# Fitting a nanobody to the strands and loops of a DUF11 domain

A site that mixes hydrophobic side chains, charged groups and exposed backbone poses a chemical problem: a binder must cover the greasy parts without leaving buried polar groups unpaired. Here a nanobody faced such a surface on a DUF11 domain-containing protein from Sphingorhabdus.

Target sequence: MISKIKYILASAAVFAAMTSAHAASVELNSKIFVEKTTYLPNGTKRTTLEAPKTILPGDNLVFVVNYKNIEAKAANNIIITNPLPNAVNFVETHDGTEIVSVDGGRMWGKLSSLTVRKPDGTYRPALAGDVTHLRWKLNKSIGAGAGGKLIFRGSVK

Starting nanobody: QVQLVESGGGLVQAGGSLRLSCAASGRTIRHYVVAWFRQAPGKEREFVAAVFSYGVTEYADSVKGRFTISRDNAKNTVFLQMNSLKPEDTAVYYCAATRSSDGWDSSKKYDYWGQGTQVTVSS

Predicted complex (target, then binder):
Amino acid sequence: MISKIKYILASAAVFAAMTSAHAASVELNSKIFVEKTTYLPNGTKRTTLEAPKTILPGDNLVFVVNYKNIEAKAANNIIITNPLPNAVNFVETHDGTEIVSVDGGRMWGKLSSLTVRKPDGTYRPALAGDVTHLRWKLNKSIGAGAGGKLIFRGSVK
Amino acid sequence: QVQLVESGGGLVQAGGSLRLSCAASGRTIRHYVVAWFRQAPGKEREFVAAVFSYGVTEYADSVKGRFTISRDNAKNTVFLQMNSLKPEDTAVYYCAATRSSDGWDSSKKYDYWGQGTQVTVSS
């Protein structure tokens, strides 16, 4: 039934250790990193990932969702859903294969195909800042004991 | 369509350091998982380290804390900094690349391979 367990945090370390057992064949474990960028004297950009301690508006975050098939047989048609914290703007994913929701998980699609209803009843195109959830439909078989990573970037509002 | 060429191998004393390079051509490797594997004589090829998008990394337990994998997308190159080398690290080191993030520690999941570079650590 539930193949998706999500954690939404500014402090990933406390919550990344907790994944409840579920009926789905796939176990999830999530981590959050702060992306730190520095410039060398020659103008070269260096980027590192650090455990979050203090998160400030404008900081870039990297989210890693680890998944593993915990069953003795291959898992097919796996759907992984990850809610995005309210304080985080979606930026991009590793390969752009996700669909998103901008309405709390009711409707799903490519961001470019979605709209947001304004208070006056009219509609506008959805923006990355409207994203509430990410979803990946894994279109390959995940062998017994096999796993992978889903990686995306966000920025702190 | 991705070609990988390793360099930087050689002979080094135990406790020494080497830096391997994996230069890619044909396509940018920005969205690839790039990994190092190694194979000692008479042994199976084993996972060493992988770098994913945005600098996410994984390491084999045997090298954790001693080796650092990194990626320079502007140079289309991945590096393996190997410190505190031991005779047990002696092997041919292979660079590999794939787009899939599943099974990243299995050599069977990688689409593109370099020809390898020899690392020899003397006691």

All structures and binding outcomes were predictions from a modelled interface, not measurements. Numbering runs sequentially along each chain, without an antibody scheme. Every substitution was in the nanobody and was made on the best design so far.

## Trial 1: F52A, Y54K and D102N

In CDR2, F52 rested against target K149 and I151. Y54 lay among target V62, E92, T93, H94, I151, F152 and R153, hydrogen bonding to E92 and the T93 backbone. In CDR3, D102 formed a salt bridge with target K140.

The variant ranked far lower and could not be placed reliably. Removing two rings and a charge pair probably cost too much at once.

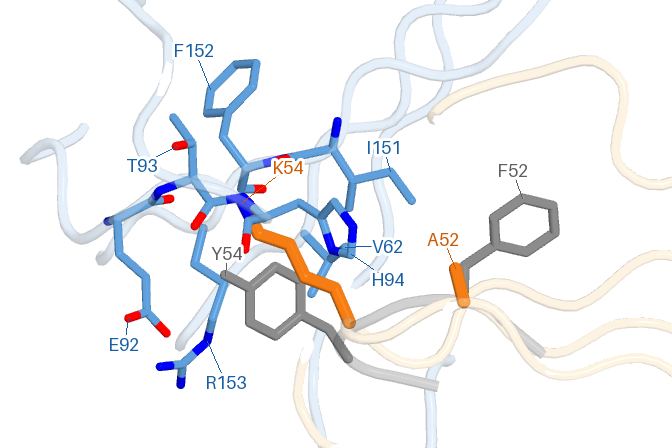
Y54K and F52A overlaid on the earlier pose, with old side chains gray, new ones orange and target residues, including E92, H94 and I151, blue. Throughout, dashed lines are the polar contacts of just the one model drawn; the description keeps to bonds found in a majority of the models.

## Trial 2: S53N, Y54N and S101W

Next to Y54 and its broad patch, S53 hydrogen bonded to target H94, while S101 bonded to the backbone of target K149. The predicted loss was large, and no dependable structure emerged to show which substitution mattered.

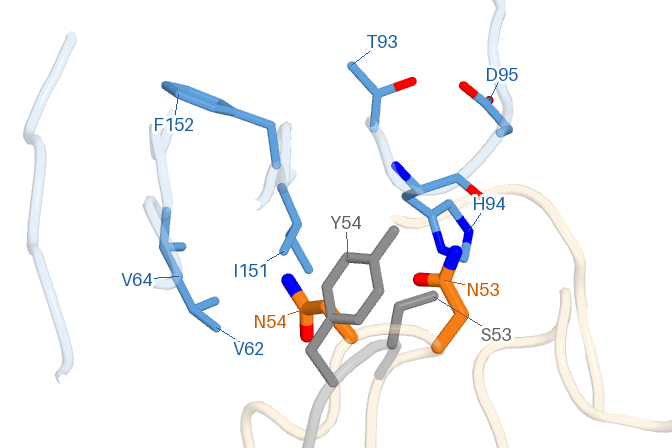
Y54N and S53N overlaid on the earlier pose, near target T93, H94 and I151.

## Trial 3: Y32L and Y54Q

Y32 in CDR1 only grazed target H94, whereas Y54 was extensively engaged. This pair came out far behind in the prediction. L32 still grazed H94, but Q54 retained only target V62, I151 and R153, and binder H31 lost its bond to the H94 backbone. The reduced coverage at position 54 seemed the likelier cause.

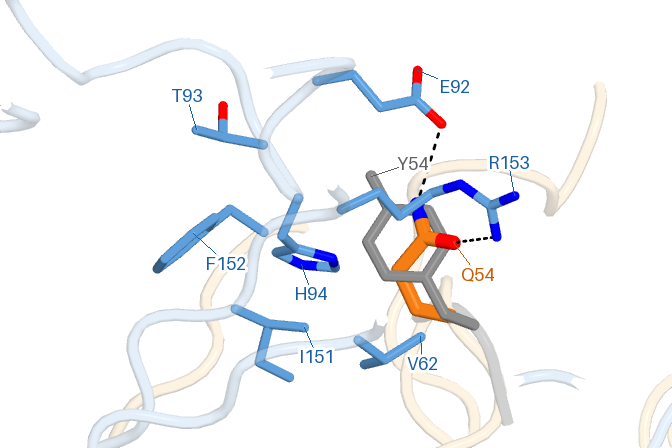
Y54Q among target V62, E92, I151 and R153.

## Trial 4: F52L, Y54H and G103L

Both CDR2 rings that touched target I151 were replaced, along with G103, whose backbone bonded to that of target G147. By the model, the variant was much less likely to bind. Its placement was too uncertain for contacts to explain why.

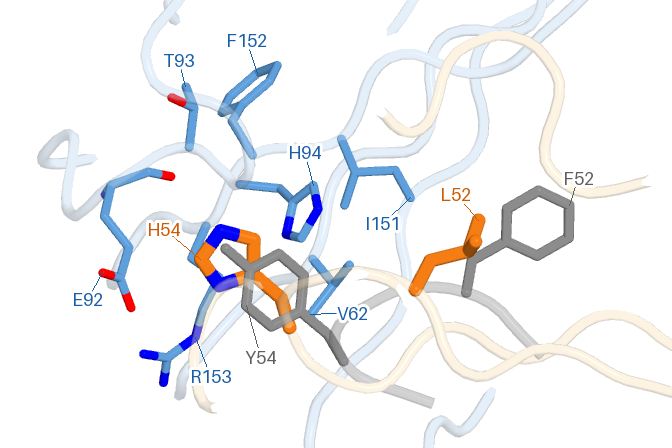
Y54H and F52L near target E92, H94 and I151.

## Trial 5: G55W, V56Q and E58L

G55 brushed target L49, V56 sat against target L49, V64 and I151, and E58 paired with target K149. The modelled interaction became far weaker, with no clear binding arrangement. Added bulk, a polar group on a greasy patch and a lost salt bridge could each have contributed.

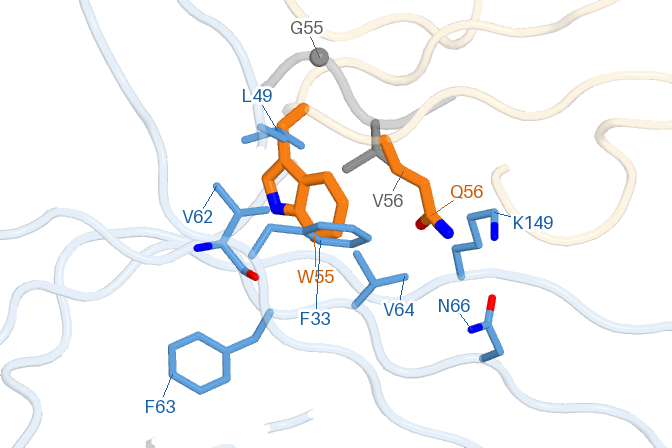
V56Q and G55W overlaid on the earlier pose, near target L49, V64 and K149.

## Trial 6: Y54V

Only Y54 changed, testing its ring contacts and its bonds to target E92 and T93. The design ranked far lower. Valine kept target V62, I151 and R153 but lost the rest, and binder S100 stopped bonding to target K140. Valine was probably too short to span the patch.

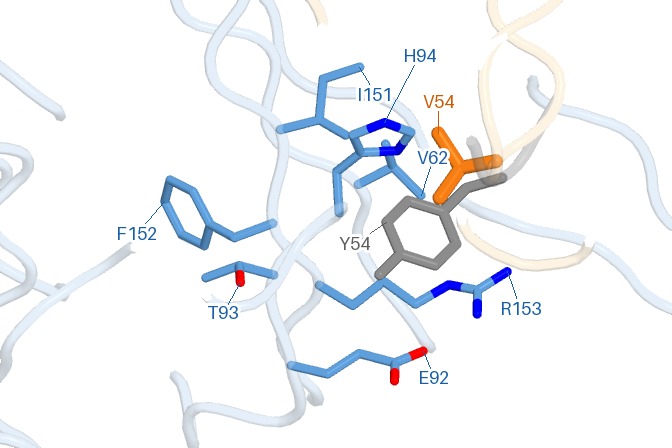
Y54V among target V62, E92, I151 and R153.

## Trial 7: D102S

Serine replaced the aspartate paired with target K140. The ranking was essentially unchanged, and the starting design stayed. S102 lightly touched target Y67, G147 and G148, while both the salt bridge and the bond from binder S100 to K140 disappeared. That charge pair apparently added little, as is common when water competes for the charges.

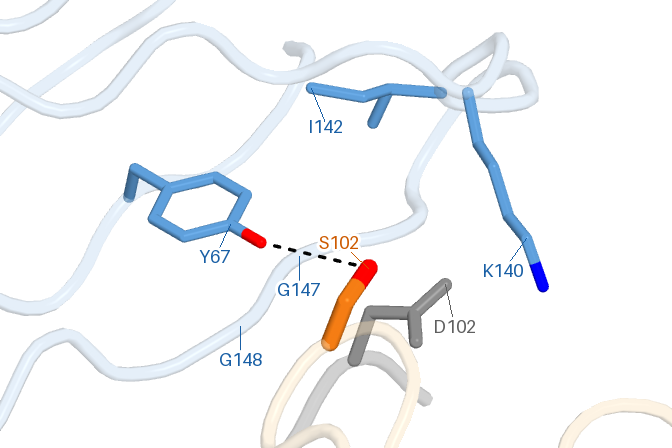
D102S near target Y67, K140 and G147.

## Trial 8: D102M

The same partner of target K140 became methionine. This brought a predicted gain, and the variant became the best design so far. M102 nestled against target Y67, K140 and I142, although binder S100 lost its K140 bond and S101 its backbone-to-backbone bond with target K149. Since serine had not helped, the benefit probably came from hydrophobic contact, which even lysine's carbon chain can offer.

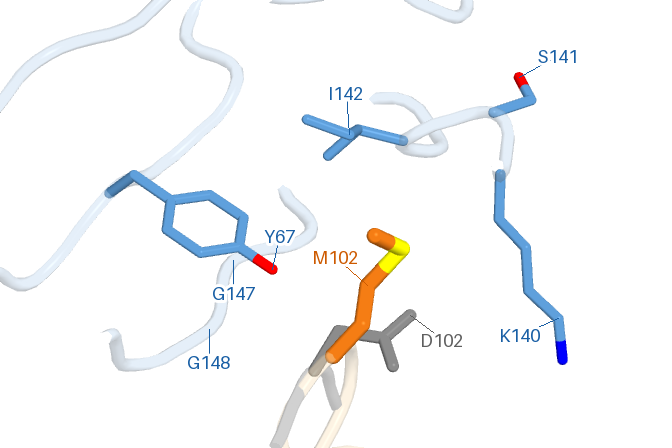
D102M near target Y67, K140 and I142.

## Trial 9: F52Q and G103L

F52 covered target K149 and I151, and G103 bonded to the backbone of target G147. The variant fell far behind in the prediction and had no trustworthy placement. Loss of the ring or crowding by leucine might have been responsible.

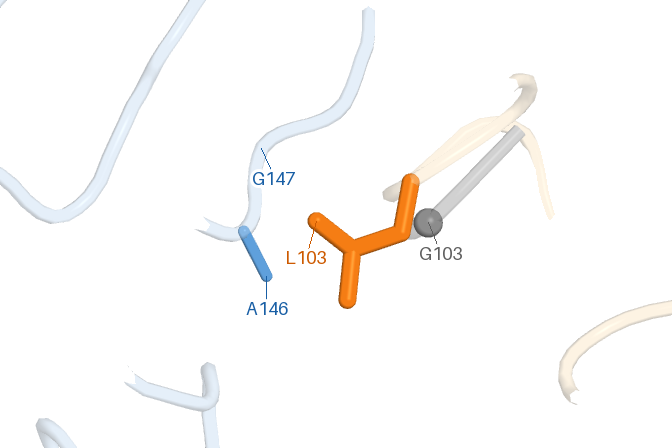
G103L overlaid on the earlier pose, beside target A146 and G147.

## Trial 10: T98G and K109Y

Neither of these CDR3 residues touched the target consistently. The modelled interaction got stronger, and both substitutions were carried forward with M102. G98 still made no steady contact, and Y109 only skimmed target G143 and A146, so the contacts did not explain the gain.

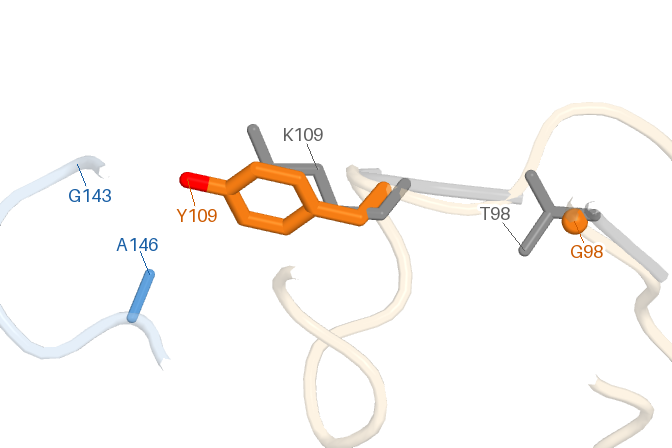
K109Y and T98G, shown with target G143 and A146.

## Trial 11: T28S, Y54F and M102S

T28 had no lasting contact, Y54 bonded to target E92 and T93, and M102 now leaned on target I142. The variant ranked lower. F54 covered the tyrosine's patch without its hydrogen bonds, S102 traded hydrophobic contact for a bond to target Y67, and S28 remained unengaged. Losing either the hydroxyl or the methionine could have caused the drop.

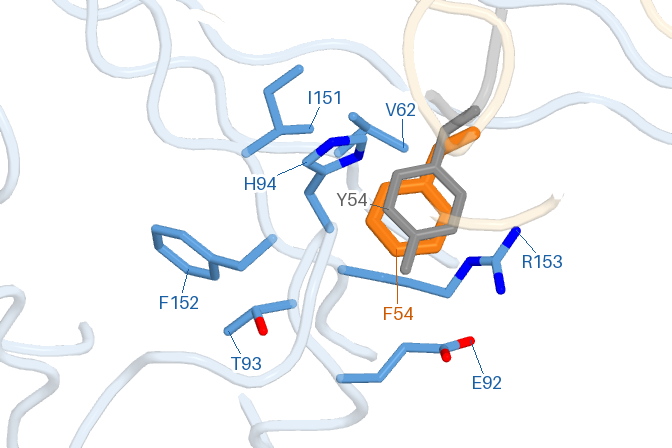
Y54F among target E92, T93, H94 and I151.

## Trial 12: H31A and Y54M

The H31 backbone bonded to target H94, which Y54 also touched within its patch. The variant came out about level in the prediction and was not kept. A31 hardly reached H94, M54 covered most of the tyrosine's patch, and binder M102 gained contact with target K140. A long hydrophobic side chain apparently could stand in for tyrosine, at least in this combination.

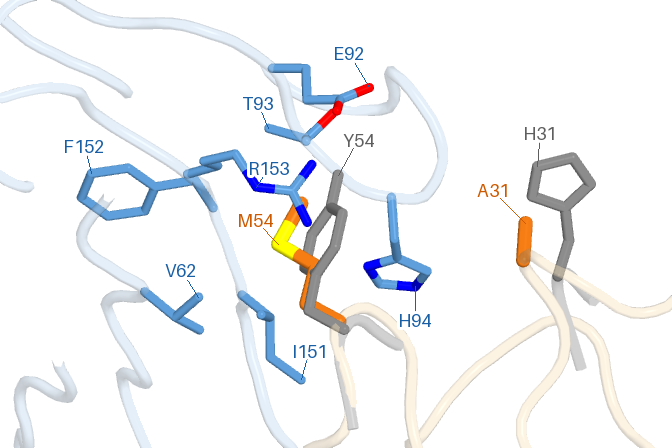
Y54M and H31A near target V62, H94 and I151.

## Trial 13: H31Q, Y54D and M102T

H31 contacted target H94, Y54 bonded to target E92, and M102 touched target I142. A large predicted loss followed, with no reliable structure. Aspartate near the acidic E92 may have been repelled, though its effect was not isolated.

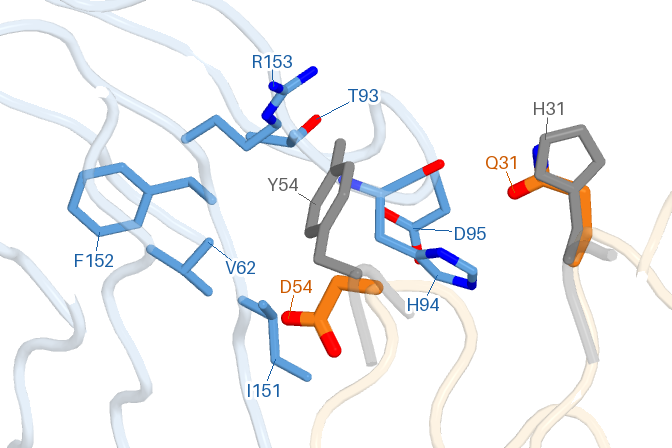
Y54D and H31Q overlaid on the earlier pose, near target H94, D95 and I151.

## Trial 14: E58S, S101T and G103S

E58 held the charge of target K149, S101 held its backbone, and G103 bonded to target G147. The model judged this variant far less likely to bind and could not settle its position. Disturbing several contacts along one strand may have been too costly.

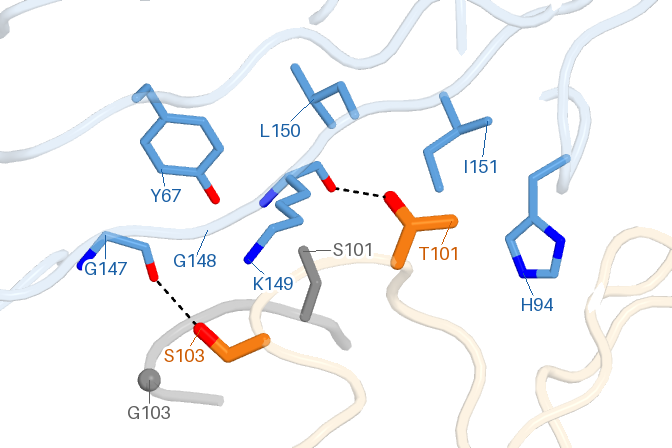
S101T and G103S near target G147, G148 and K149.

## Trial 15: S101M

S101 lay against target K149 and bonded to its backbone. With methionine, the modelled interaction got weaker. Yet M101 touched target H94, K149 and I151 and paired backbones with K149, while binder M102 and W104 also gained contacts. The contacts alone did not explain the loss; a small hydroxyl side chain perhaps suited this spot better.

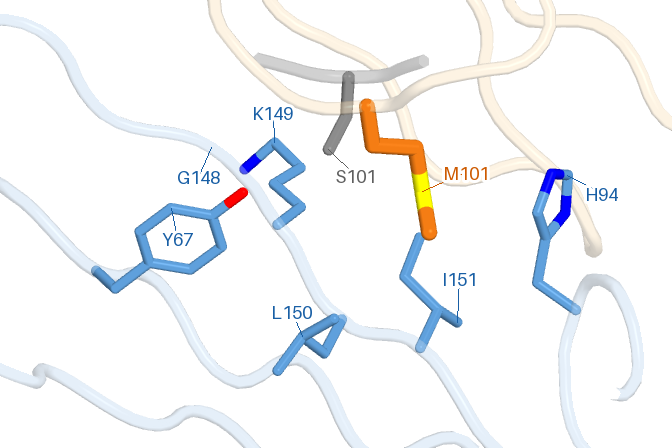
S101M near target H94, K149 and I151.

## Trial 16: H31R, Y54I and G103P

H31 bonded to target H94, Y54 filled its patch around target E92 and I151, and G103 bonded to target G147. The variant ranked higher, and all three substitutions were kept.

The nanobody shifted on the target. R31 bonded to the backbones of target T93 and H94 and lay against D95. I54 moved to target T47, and P103 met target I142, A146 and G147. Binder R30 gained a salt bridge with target E92, and binder R99 a bond to the backbone of target D95. Binder V56 moved from target I151 to K149, while S101 gave up its earlier hold on K149.

Arginines suit an acidic stretch, and proline offers a compact nonpolar ring. The new arrangement plausibly compensated for leaving the tyrosine's patch, but no single substitution could be credited.

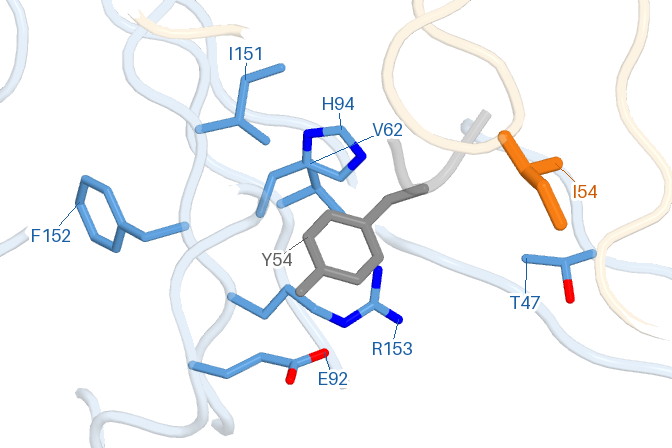
Y54I, shown with target T47, E92 and I151.

## What the predictions favored

The best design overall carried H31R, Y54I, T98G, D102M, G103P and K109Y. It ranked far above the start, with a confidently predicted interface.

Final nanobody: QVQLVESGGGLVQAGGSLRLSCAASGRTIRRYVVAWFRQAPGKEREFVAAVFSIGVTEYADSVKGRFTISRDNAKNTVFLQMNSLKPEDTAVYYCAAGRSSMPWDSSKYYDYWGQGTQVTVSS

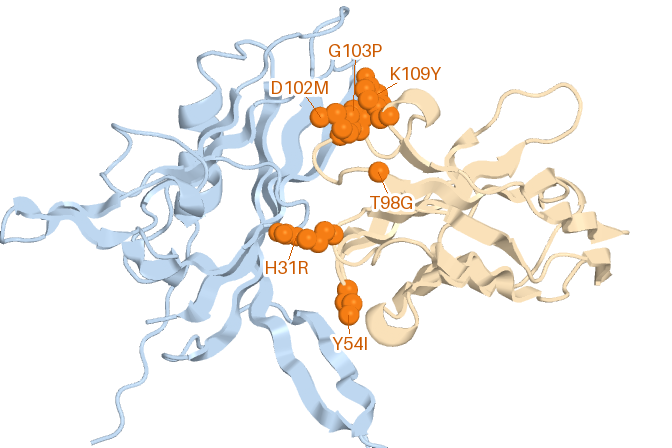
The final complex, with the target pale blue, the binder pale orange and side chains that differ from the start as orange spheres.

The clearest predicted preference was for hydrophobic methionine at binder position 102, which ended against target L138, K140 and I142. Nearby, binder P103 and W104 covered the target strand from A146 to K149, while small polar S100 and S101 paired backbones with K149 in the final model. Binder Y109 bonded to target loop backbone, and D111 paired with target K140.

The favored design also set arginines at 30 and 31 against the target stretch from E92 to D95, and flanked target K149 with aromatic F52 and acidic E58. None of these four was tested alone.

The predictions argued against methionine at 101, against the combinations that removed F52 or E58, and against short or strongly polar residues at 54 in the original arrangement. There, position 54 appeared to need a large, mostly hydrophobic side chain; isoleucine came out ahead only alongside other substitutions, in a shifted complex.